# Varying an antibody Fv against a NOMO1-like protein

Our target was the BOS complex subunit NOMO1-like protein from Hylobates moloch.

Target sequence: MGFSVIGRVLNGPEGDGVPEAVVTLNNQIKVKTKADGSFRLENITTGTYTIHAQKEHLYFETVTIKIAPNTPQLADIIATG

Starting Fv, numbered sequentially along each chain: VH: EVQLVESGGGLVQPGGSLRLSCAASGFTVSERSMHWVRQAPGKGLEWVGWIYLEYGYIDYADSVKGRFTISADTSKNTAYLQMNSLRAEDTAVYYCARNGRGFHYWGQGTLVTVSS VL: DIQMTQSPSSLSASVGDRVTITCRASQDDELLVAWYQQKPGKAPKLLIYSTNKLHSGVPSRFSGSGSGTDFTLTISSLQPEDFATYYCQQNSYTPFTFGQGTKVEIK

A model of the two together, with the target as the first chain:
Amino acid sequence: MGFSVIGRVLNGPEGDGVPEAVVTLNNQIKVKTKADGSFRLENITTGTYTIHAQKEHLYFETVTIKIAPNTPQLADIIATG
Amino acid sequence: EVQLVESGGGLVQPGGSLRLSCAASGFTVSERSMHWVRQAPGKGLEWVGWIYLEYGYIDYADSVKGRFTISADTSKNTAYLQMNSLRAEDTAVYYCARNGRGFHYWGQGTLVTVSS
Amino acid sequence: DIQMTQSPSSLSASVGDRVTITCRASQDDELLVAWYQQKPGKAPKLLIYSTNKLHSGVPSRFSGSGSGTDFTLTISSLQPEDFATYYCQQNSYTPFTFGQGTKVEIK
């Protein structure tokens, strides 16, 4: 049984959400962000995952994250250049 | 330090036009989404519209669509709200706001009164 | 368009009370909600972003929670400076709608 995870993609530490960015989990699950940069991943089980965001003209590093239950909200995914 | 200063409010007749300015400092207006929010006397907050130049987004609330136009001038680091075909119900304090994780930078507001 | 409906519209409370304000979205669109405090004649101030994250400089007595269509702002022990109007907002889909506001008044 999986749970839902929410995250947010930002254009810098003090930046806005990045709309319509593609967020990929373990190179398999893909979602697009909303206007505020938020996204939701469904049916996630406890574990360690790789996650990255893509948007034209922005750079994001791929990040390794640990996901656990209790409706986690991920650390923000922030463009680095 | 981030600052936003609205100007251009005043008294205008119904059917008239007015342009509001939101002068920004401490950031480049093209790199952040800029929002207009209004508040009629004694009423709640109403989102009016936004511009996010970097991604090419401009949009408006239905109540003002077709009458209001949002723009920005990067050389002056200023966002604008052009209000046409004004109605009495457009009477409000107009705020500009910069988004981030939420709207945490707001101007002081400028009053627009639409009255015969 | 997503409507955000706050309840109650107003409430009276004493210093020290626990205050809860609710905000209901018209659709379950996986929203993150922000909360704002506004005092008369002033611009709103951000309290909570991303549903449950406290904005820098905001006292820890403020907290947010919720998911789906139901969101709450809680003030754990009301202080004299907390008498104000509070608004929720969604920023996920245009128009970025606010709730109608909840006025918190002294009893």

All structures and binding effects here were computed, and none was measured.

## Variant 1

Relative to the starting design, VH Y57->R + VH N99->I + VL S50->G + VL Y93->Q was predicted to bind far worse. Beforehand, VH Y57 had rested on target P19, VH N99 had grazed target D16, VL S50 had hydrogen-bonded to target R8, and VL Y93 had leaned on target K34. The variant could not be placed reliably, so we cannot single out a cause. The start remained our working design.

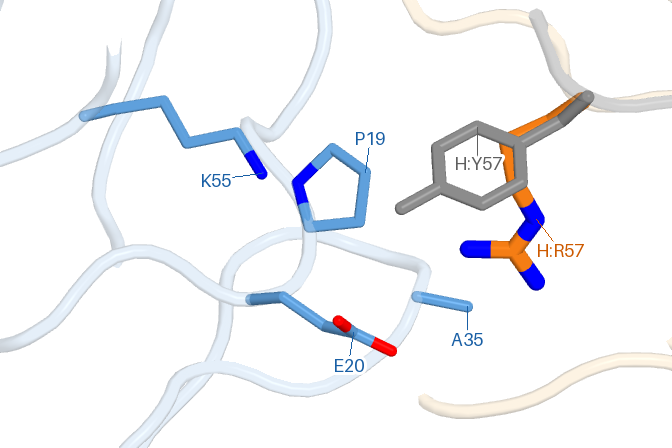
VH Y57->R, with the old side chain gray, the new one orange, and target P19, E20, A35 and K55 blue. Dashes in these pictures mark polar contacts in a single prediction; only those that persist from model to model count as bonds in the text.

## Variant 2

The sequence containing VL E30->F was predicted to bind more tightly. The glutamate had formed a salt bridge with target K34, but also sat near the like charge of target E42. Phenylalanine kept the backbone hydrogen bond to K34 and spread across target I6, K34, F39 and R40. Broader packing and relief from repulsion presumably outweighed the lost salt bridge. This became the working design.

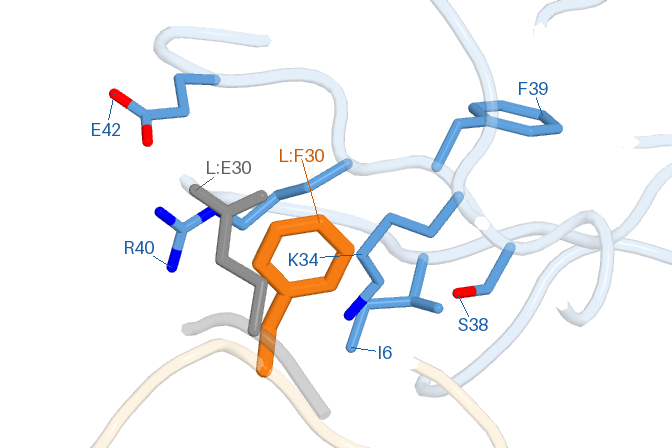
VL E30->F beside target I6, K34, F39, R40 and E42.

## Variant 3

In the VH R32->T variant, modelled recognition of the target was about the same. Arginine had lain against target G15, whereas threonine hydrogen-bonded to target D16. That aspartate also gained a bond from VH N99 and lost one from VH G100, so the exchanges may have cancelled out. VH R32 stayed.

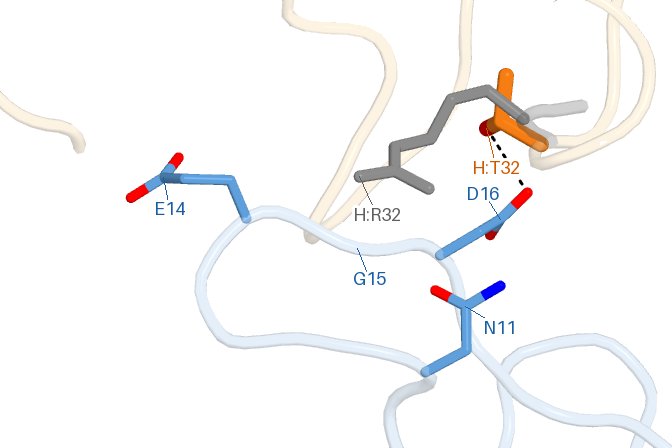
VH R32->T near target E14, G15 and D16.

## Variant 4

After VH S33->G + VH Y55->F + VL F30->E + VL H55->Q, predicted binding deteriorated sharply. No trustworthy complex emerged, so consider what was removed: the VH S33 hydroxyl that bonded to target D16, and the newly acquired VL F30 ring. Either loss might have contributed. VH Y55 had contacted target P19 and K55, while VL H55 had no lasting contact. The working design stood.

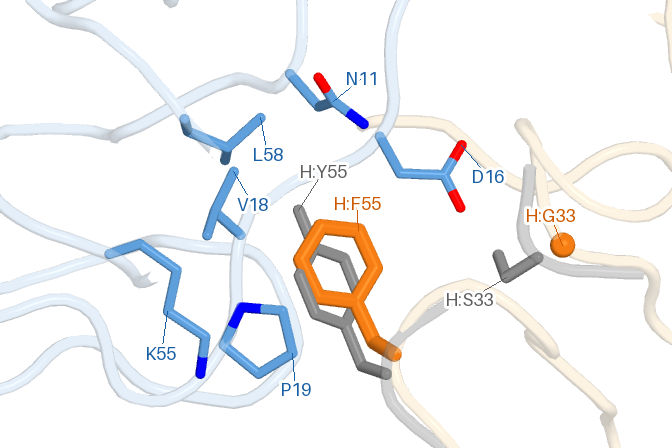
VH Y55->F + VH S33->G, laid onto the earlier pose, near target D16, P19 and K55.

## Variant 5

The VL S50->N variant, modelled with the target, seemed no different as a binder. Serine and asparagine both hydrogen-bonded to target R8, suggesting that either small polar side chain could serve. Elsewhere, the VH G100 backbone bond to target D16 disappeared without evident cost. The substitution was not kept.

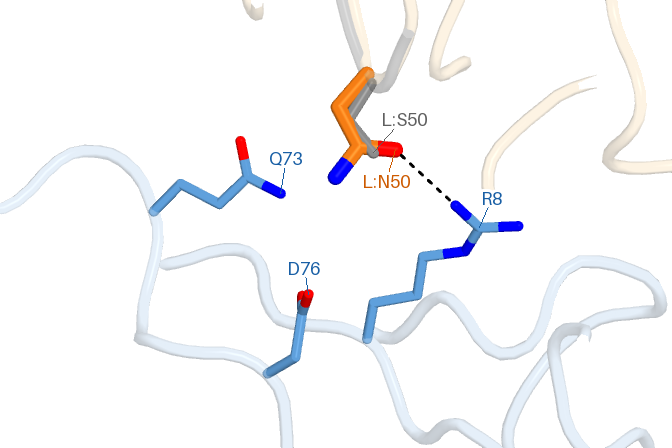
VL S50->N with target R8, Q73 and D76.

## Variant 6

Relative to the working design, VH Y52->Q + VH E54->L + VH R98->K + VL S92->T was expected to bind about equally. VL T92 preserved serine's hydrogen bonds to target A35 and D36, though not to K34. VH Q52 gave up tyrosine's packing on target D16 and P19, while VH positions 54 and 98 stayed marginal. VL L32 gained contact with target I6, but other backbone bonds were lost, so the contacts do not readily explain the tie. Nothing was carried forward.

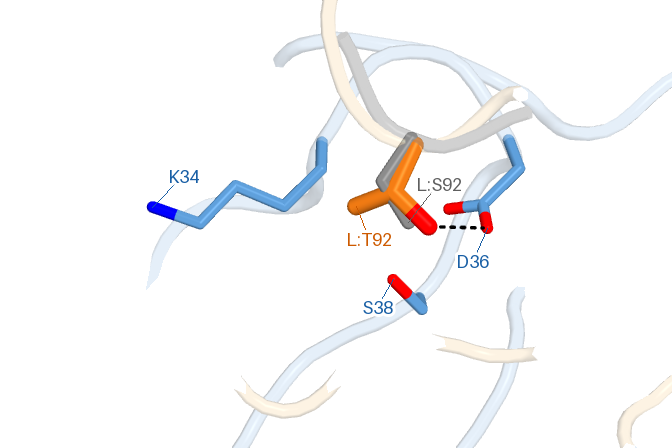
VL S92->T beside target K34, D36 and S38.

## Variant 7

The sequence containing VH Y55->F + VH N99->G bound more tightly in the prediction. Without its hydroxyl, the VH 55 ring shifted from target P19 and K55 to K55 and L58, and VH Y57 gained a hydrogen bond to target K55. VH G99 only grazed target D16, where asparagine had packed. A less polar ring may have suited the leucine, although we cannot divide the credit. Both substitutions entered the working design.

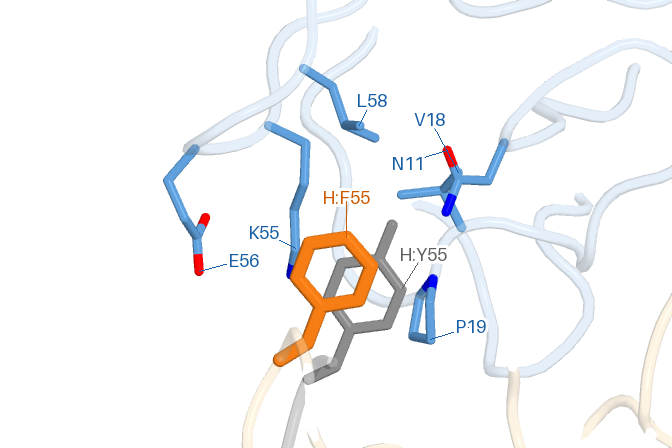
VH Y55->F among target V18, P19, K55 and L58.

## Variant 8

In the VH R101->Y + VL D29->G + VL F30->L + VL S92->P variant, predicted recognition was far poorer. VH R101 had engaged target R8 and L10, and all three VL residues had hydrogen-bonded to target K34. Proline lacks both a hydroxyl and a backbone NH, so it might also have disturbed the VL S92 bonds to target A35 and D36. Without a dependable structure, that remained conjecture. The variant was dropped.

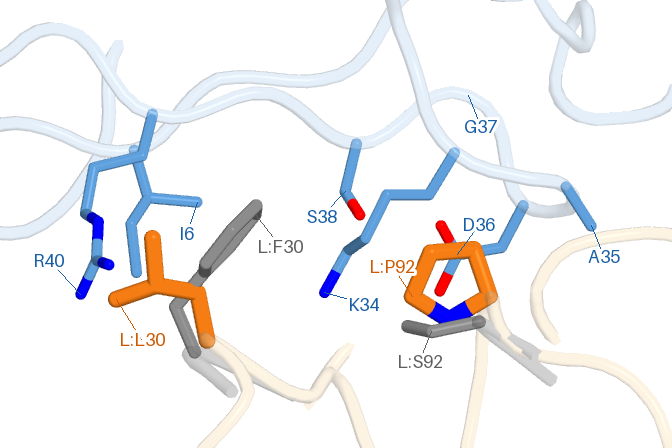
VL F30->L + VL S92->P, laid onto the earlier pose, near target I6, K34, A35 and D36.

## Variant 9

Computed binding after VH R32->L + VH S33->T + VH Y52->D + VL Y93->F deteriorated greatly. The original VH residues had lined the target loop around G15, D16 and P19, and VL Y93 had touched target K34. Notice that VH D52 would put a negative charge beside target D16. Repulsion was plausible, but the variant's placement was too uncertain to show it. The working design was unchanged.

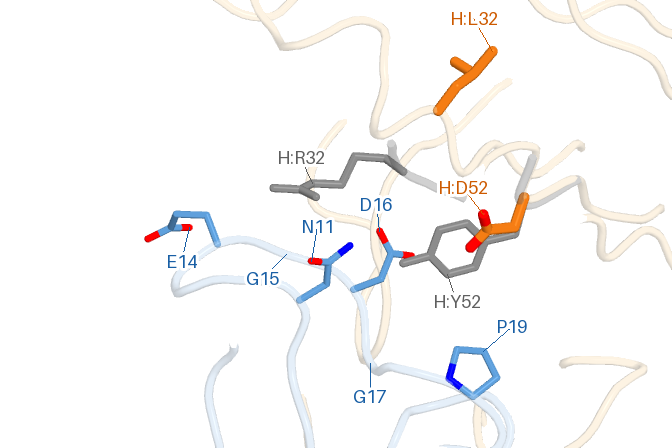
VH Y52->D + VH R32->L, laid onto the earlier pose, near target N11, G15, D16 and P19.

## Variant 10

The VH F55->L + VH Y57->N + VH R98->K + VL Y49->F variant, modelled in complex, appeared a much weaker binder. VH L55 still reached target K55 and L58, but VH N57 merely brushed target P19, losing tyrosine's packing and its bonds to target E20 and K55. The other two positions lost only faint contacts. VH R101 also lost its backbone bond to target R8 and its packing on L10, so the damage may have been distributed. None was retained.

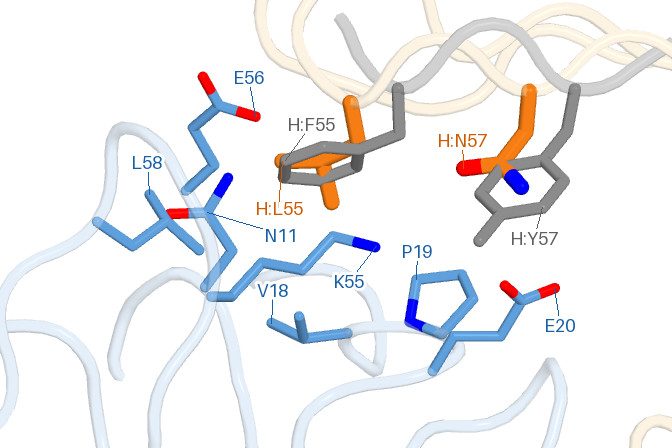
VH F55->L + VH Y57->N with target V18, P19, E20, K55 and L58.

## Variant 11

Relative to the working design, VH Y57->K + VL V33->I + VL Y93->D + VL T94->I was predicted to bind better. Look at the charges. VH K57 kept tyrosine's contact with target P19 and turned a hydrogen bond to target E20 into a salt bridge. VL D93 paired with target K34, where tyrosine had simply packed. VL I94 newly reached target A35, while VL 33 still made no stable contact. Charge complementarity probably helped, though no substitution was isolated. All four were carried forward.

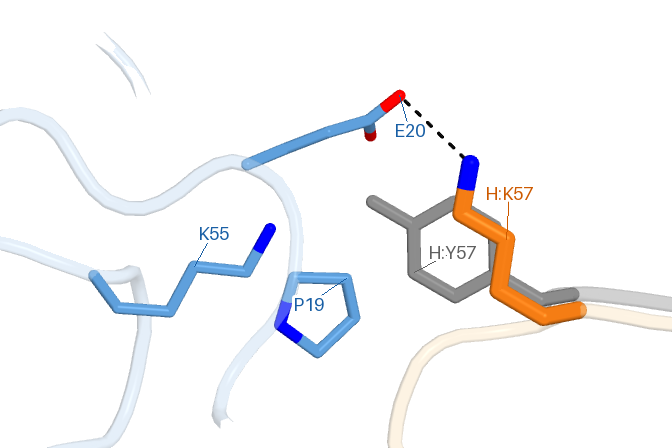
VH Y57->K beside target P19, E20 and K55.

## Variant 12

The sequence containing VH S33->A + VH F55->Y + VL L32->I + VL S92->G bound with roughly unchanged predicted tightness. VH A33 kept only the backbone bond to target D16, but VH R32 gained a salt bridge there, perhaps compensating. VH Y55 lost target V18 and L58, and VL I32 traded target I6 for D36. VL G92 held target A35 and D36 through backbone alone. The working design stayed.

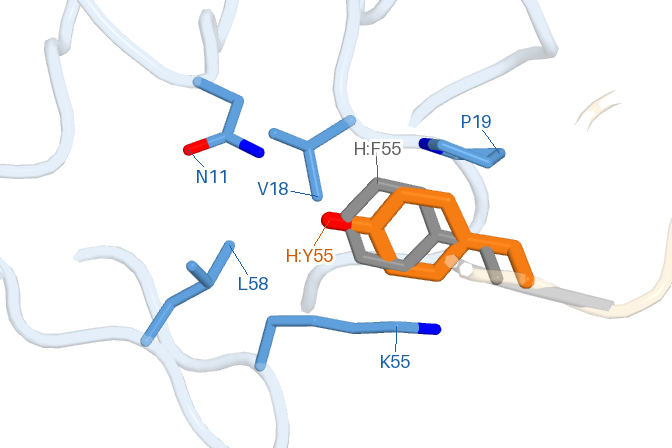
VH F55->Y near target V18, P19, K55 and L58.

## Variant 13

In the VH E31->S + VH S33->G + VH K57->Y + VL F30->E variant, computed recognition was much poorer. VH E31 had been peripheral, but the other substitutions removed a hydroxyl bonded to target D16, the salt bridge to target E20, and the ring on target I6 and R40. No reliable arrangement was found. Variant 4 had shared VH S33->G + VL F30->E, which cast suspicion on that pair. This variant was also discarded.

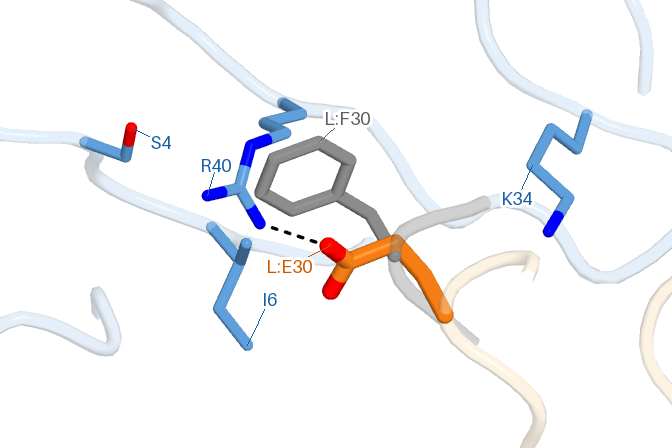
VL F30->E with target S4, I6, K34 and R40.

## Variant 14

After VH S33->K + VH Y52->Q + VL Y49->T + VL F96->M, modelled binding fell steeply. VH K33 kept the backbone bond to target D16 and reached the backbone of target A35, but lost serine's side-chain bond. VH Q52 retained target P19 while releasing D16 and G17. VL M96 and VH W50 both lost target A35, and VL T49 lost a slight touch on target R8. Perhaps the long lysine crowded out aromatic packing around A35, although the methionine could also have been responsible. Nothing was kept.

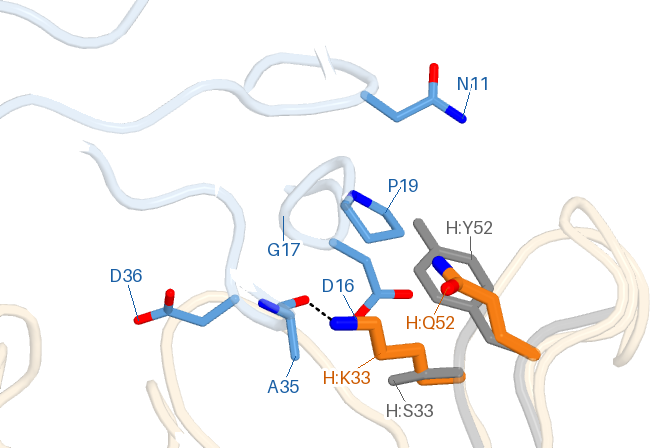
VH S33->K + VH Y52->Q near target D16, G17, P19 and A35.

## Variant 15

The VH R101->N variant, modelled with the target, seemed a weaker binder. Arginine had bonded to target R8 through its backbone, lain along target L10, and reached the backbone of target P13. Asparagine bonded only to R8, which lost its bonds from VH G100 and VL S50. The shorter side chain apparently could not span this surface, and VH R101 stayed.

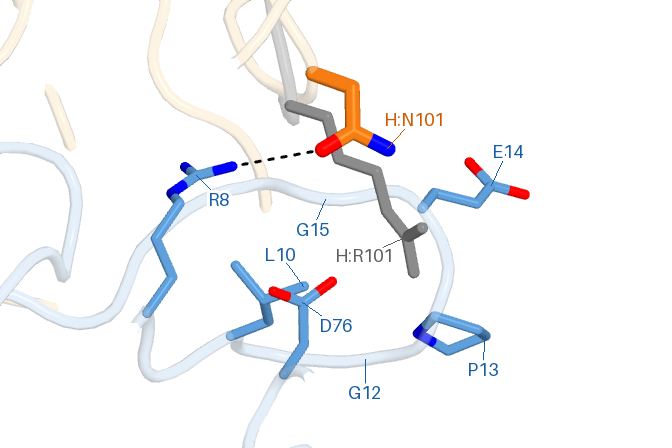
VH R101->N beside target R8, L10 and P13.

## What this target wanted

The best design was variant 11, predicted to bind far better than the start. It carried VH Y55->F + VH Y57->K + VH N99->G + VL E30->F + VL V33->I + VL Y93->D + VL T94->I.

Final sequence: VH: EVQLVESGGGLVQPGGSLRLSCAASGFTVSERSMHWVRQAPGKGLEWVGWIYLEFGKIDYADSVKGRFTISADTSKNTAYLQMNSLRAEDTAVYYCARGGRGFHYWGQGTLVTVSS VL: DIQMTQSPSSLSASVGDRVTITCRASQDDFLLIAWYQQKPGKAPKLLIYSTNKLHSGVPSRFSGSGSGTDFTLTISSLQPEDFATYYCQQNSDIPFTFGQGTKVEIK

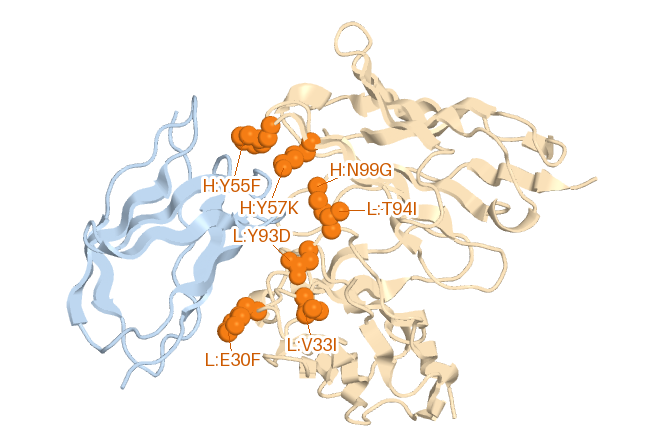
The final complex, with the target pale blue, the binder pale orange, and side chains differing from the start as orange spheres.

So what did the predictions favor? The clearest lessons came from single substitutions: phenylalanine over glutamate at VL 30, against target I6 and R40, and arginine over asparagine at VH 101, along target R8, L10 and P13. At VL 50, serine or asparagine served target R8.

With credit shared, they also favored opposite charges, VH K57 facing target E20 and VL D93 facing target K34, and hydrophobic contact, VH F55 on target L58 and VL I94 on target A35. The aromatic VH W50 and VL F96 also covered A35. Small residues at VH 33 and VL 92 supplied backbone bonds to target D16 and A35 respectively, with serine retained at both.

Other cautions were less certain because they came from combinations. The predictions disfavored variants with glycine, threonine or lysine at VH 33, aspartate at VH 52, asparagine at VH 57, or proline at VL 92. Even arginine at VH 57 appeared in a much poorer variant, so a suitable charge there did not guarantee a gain.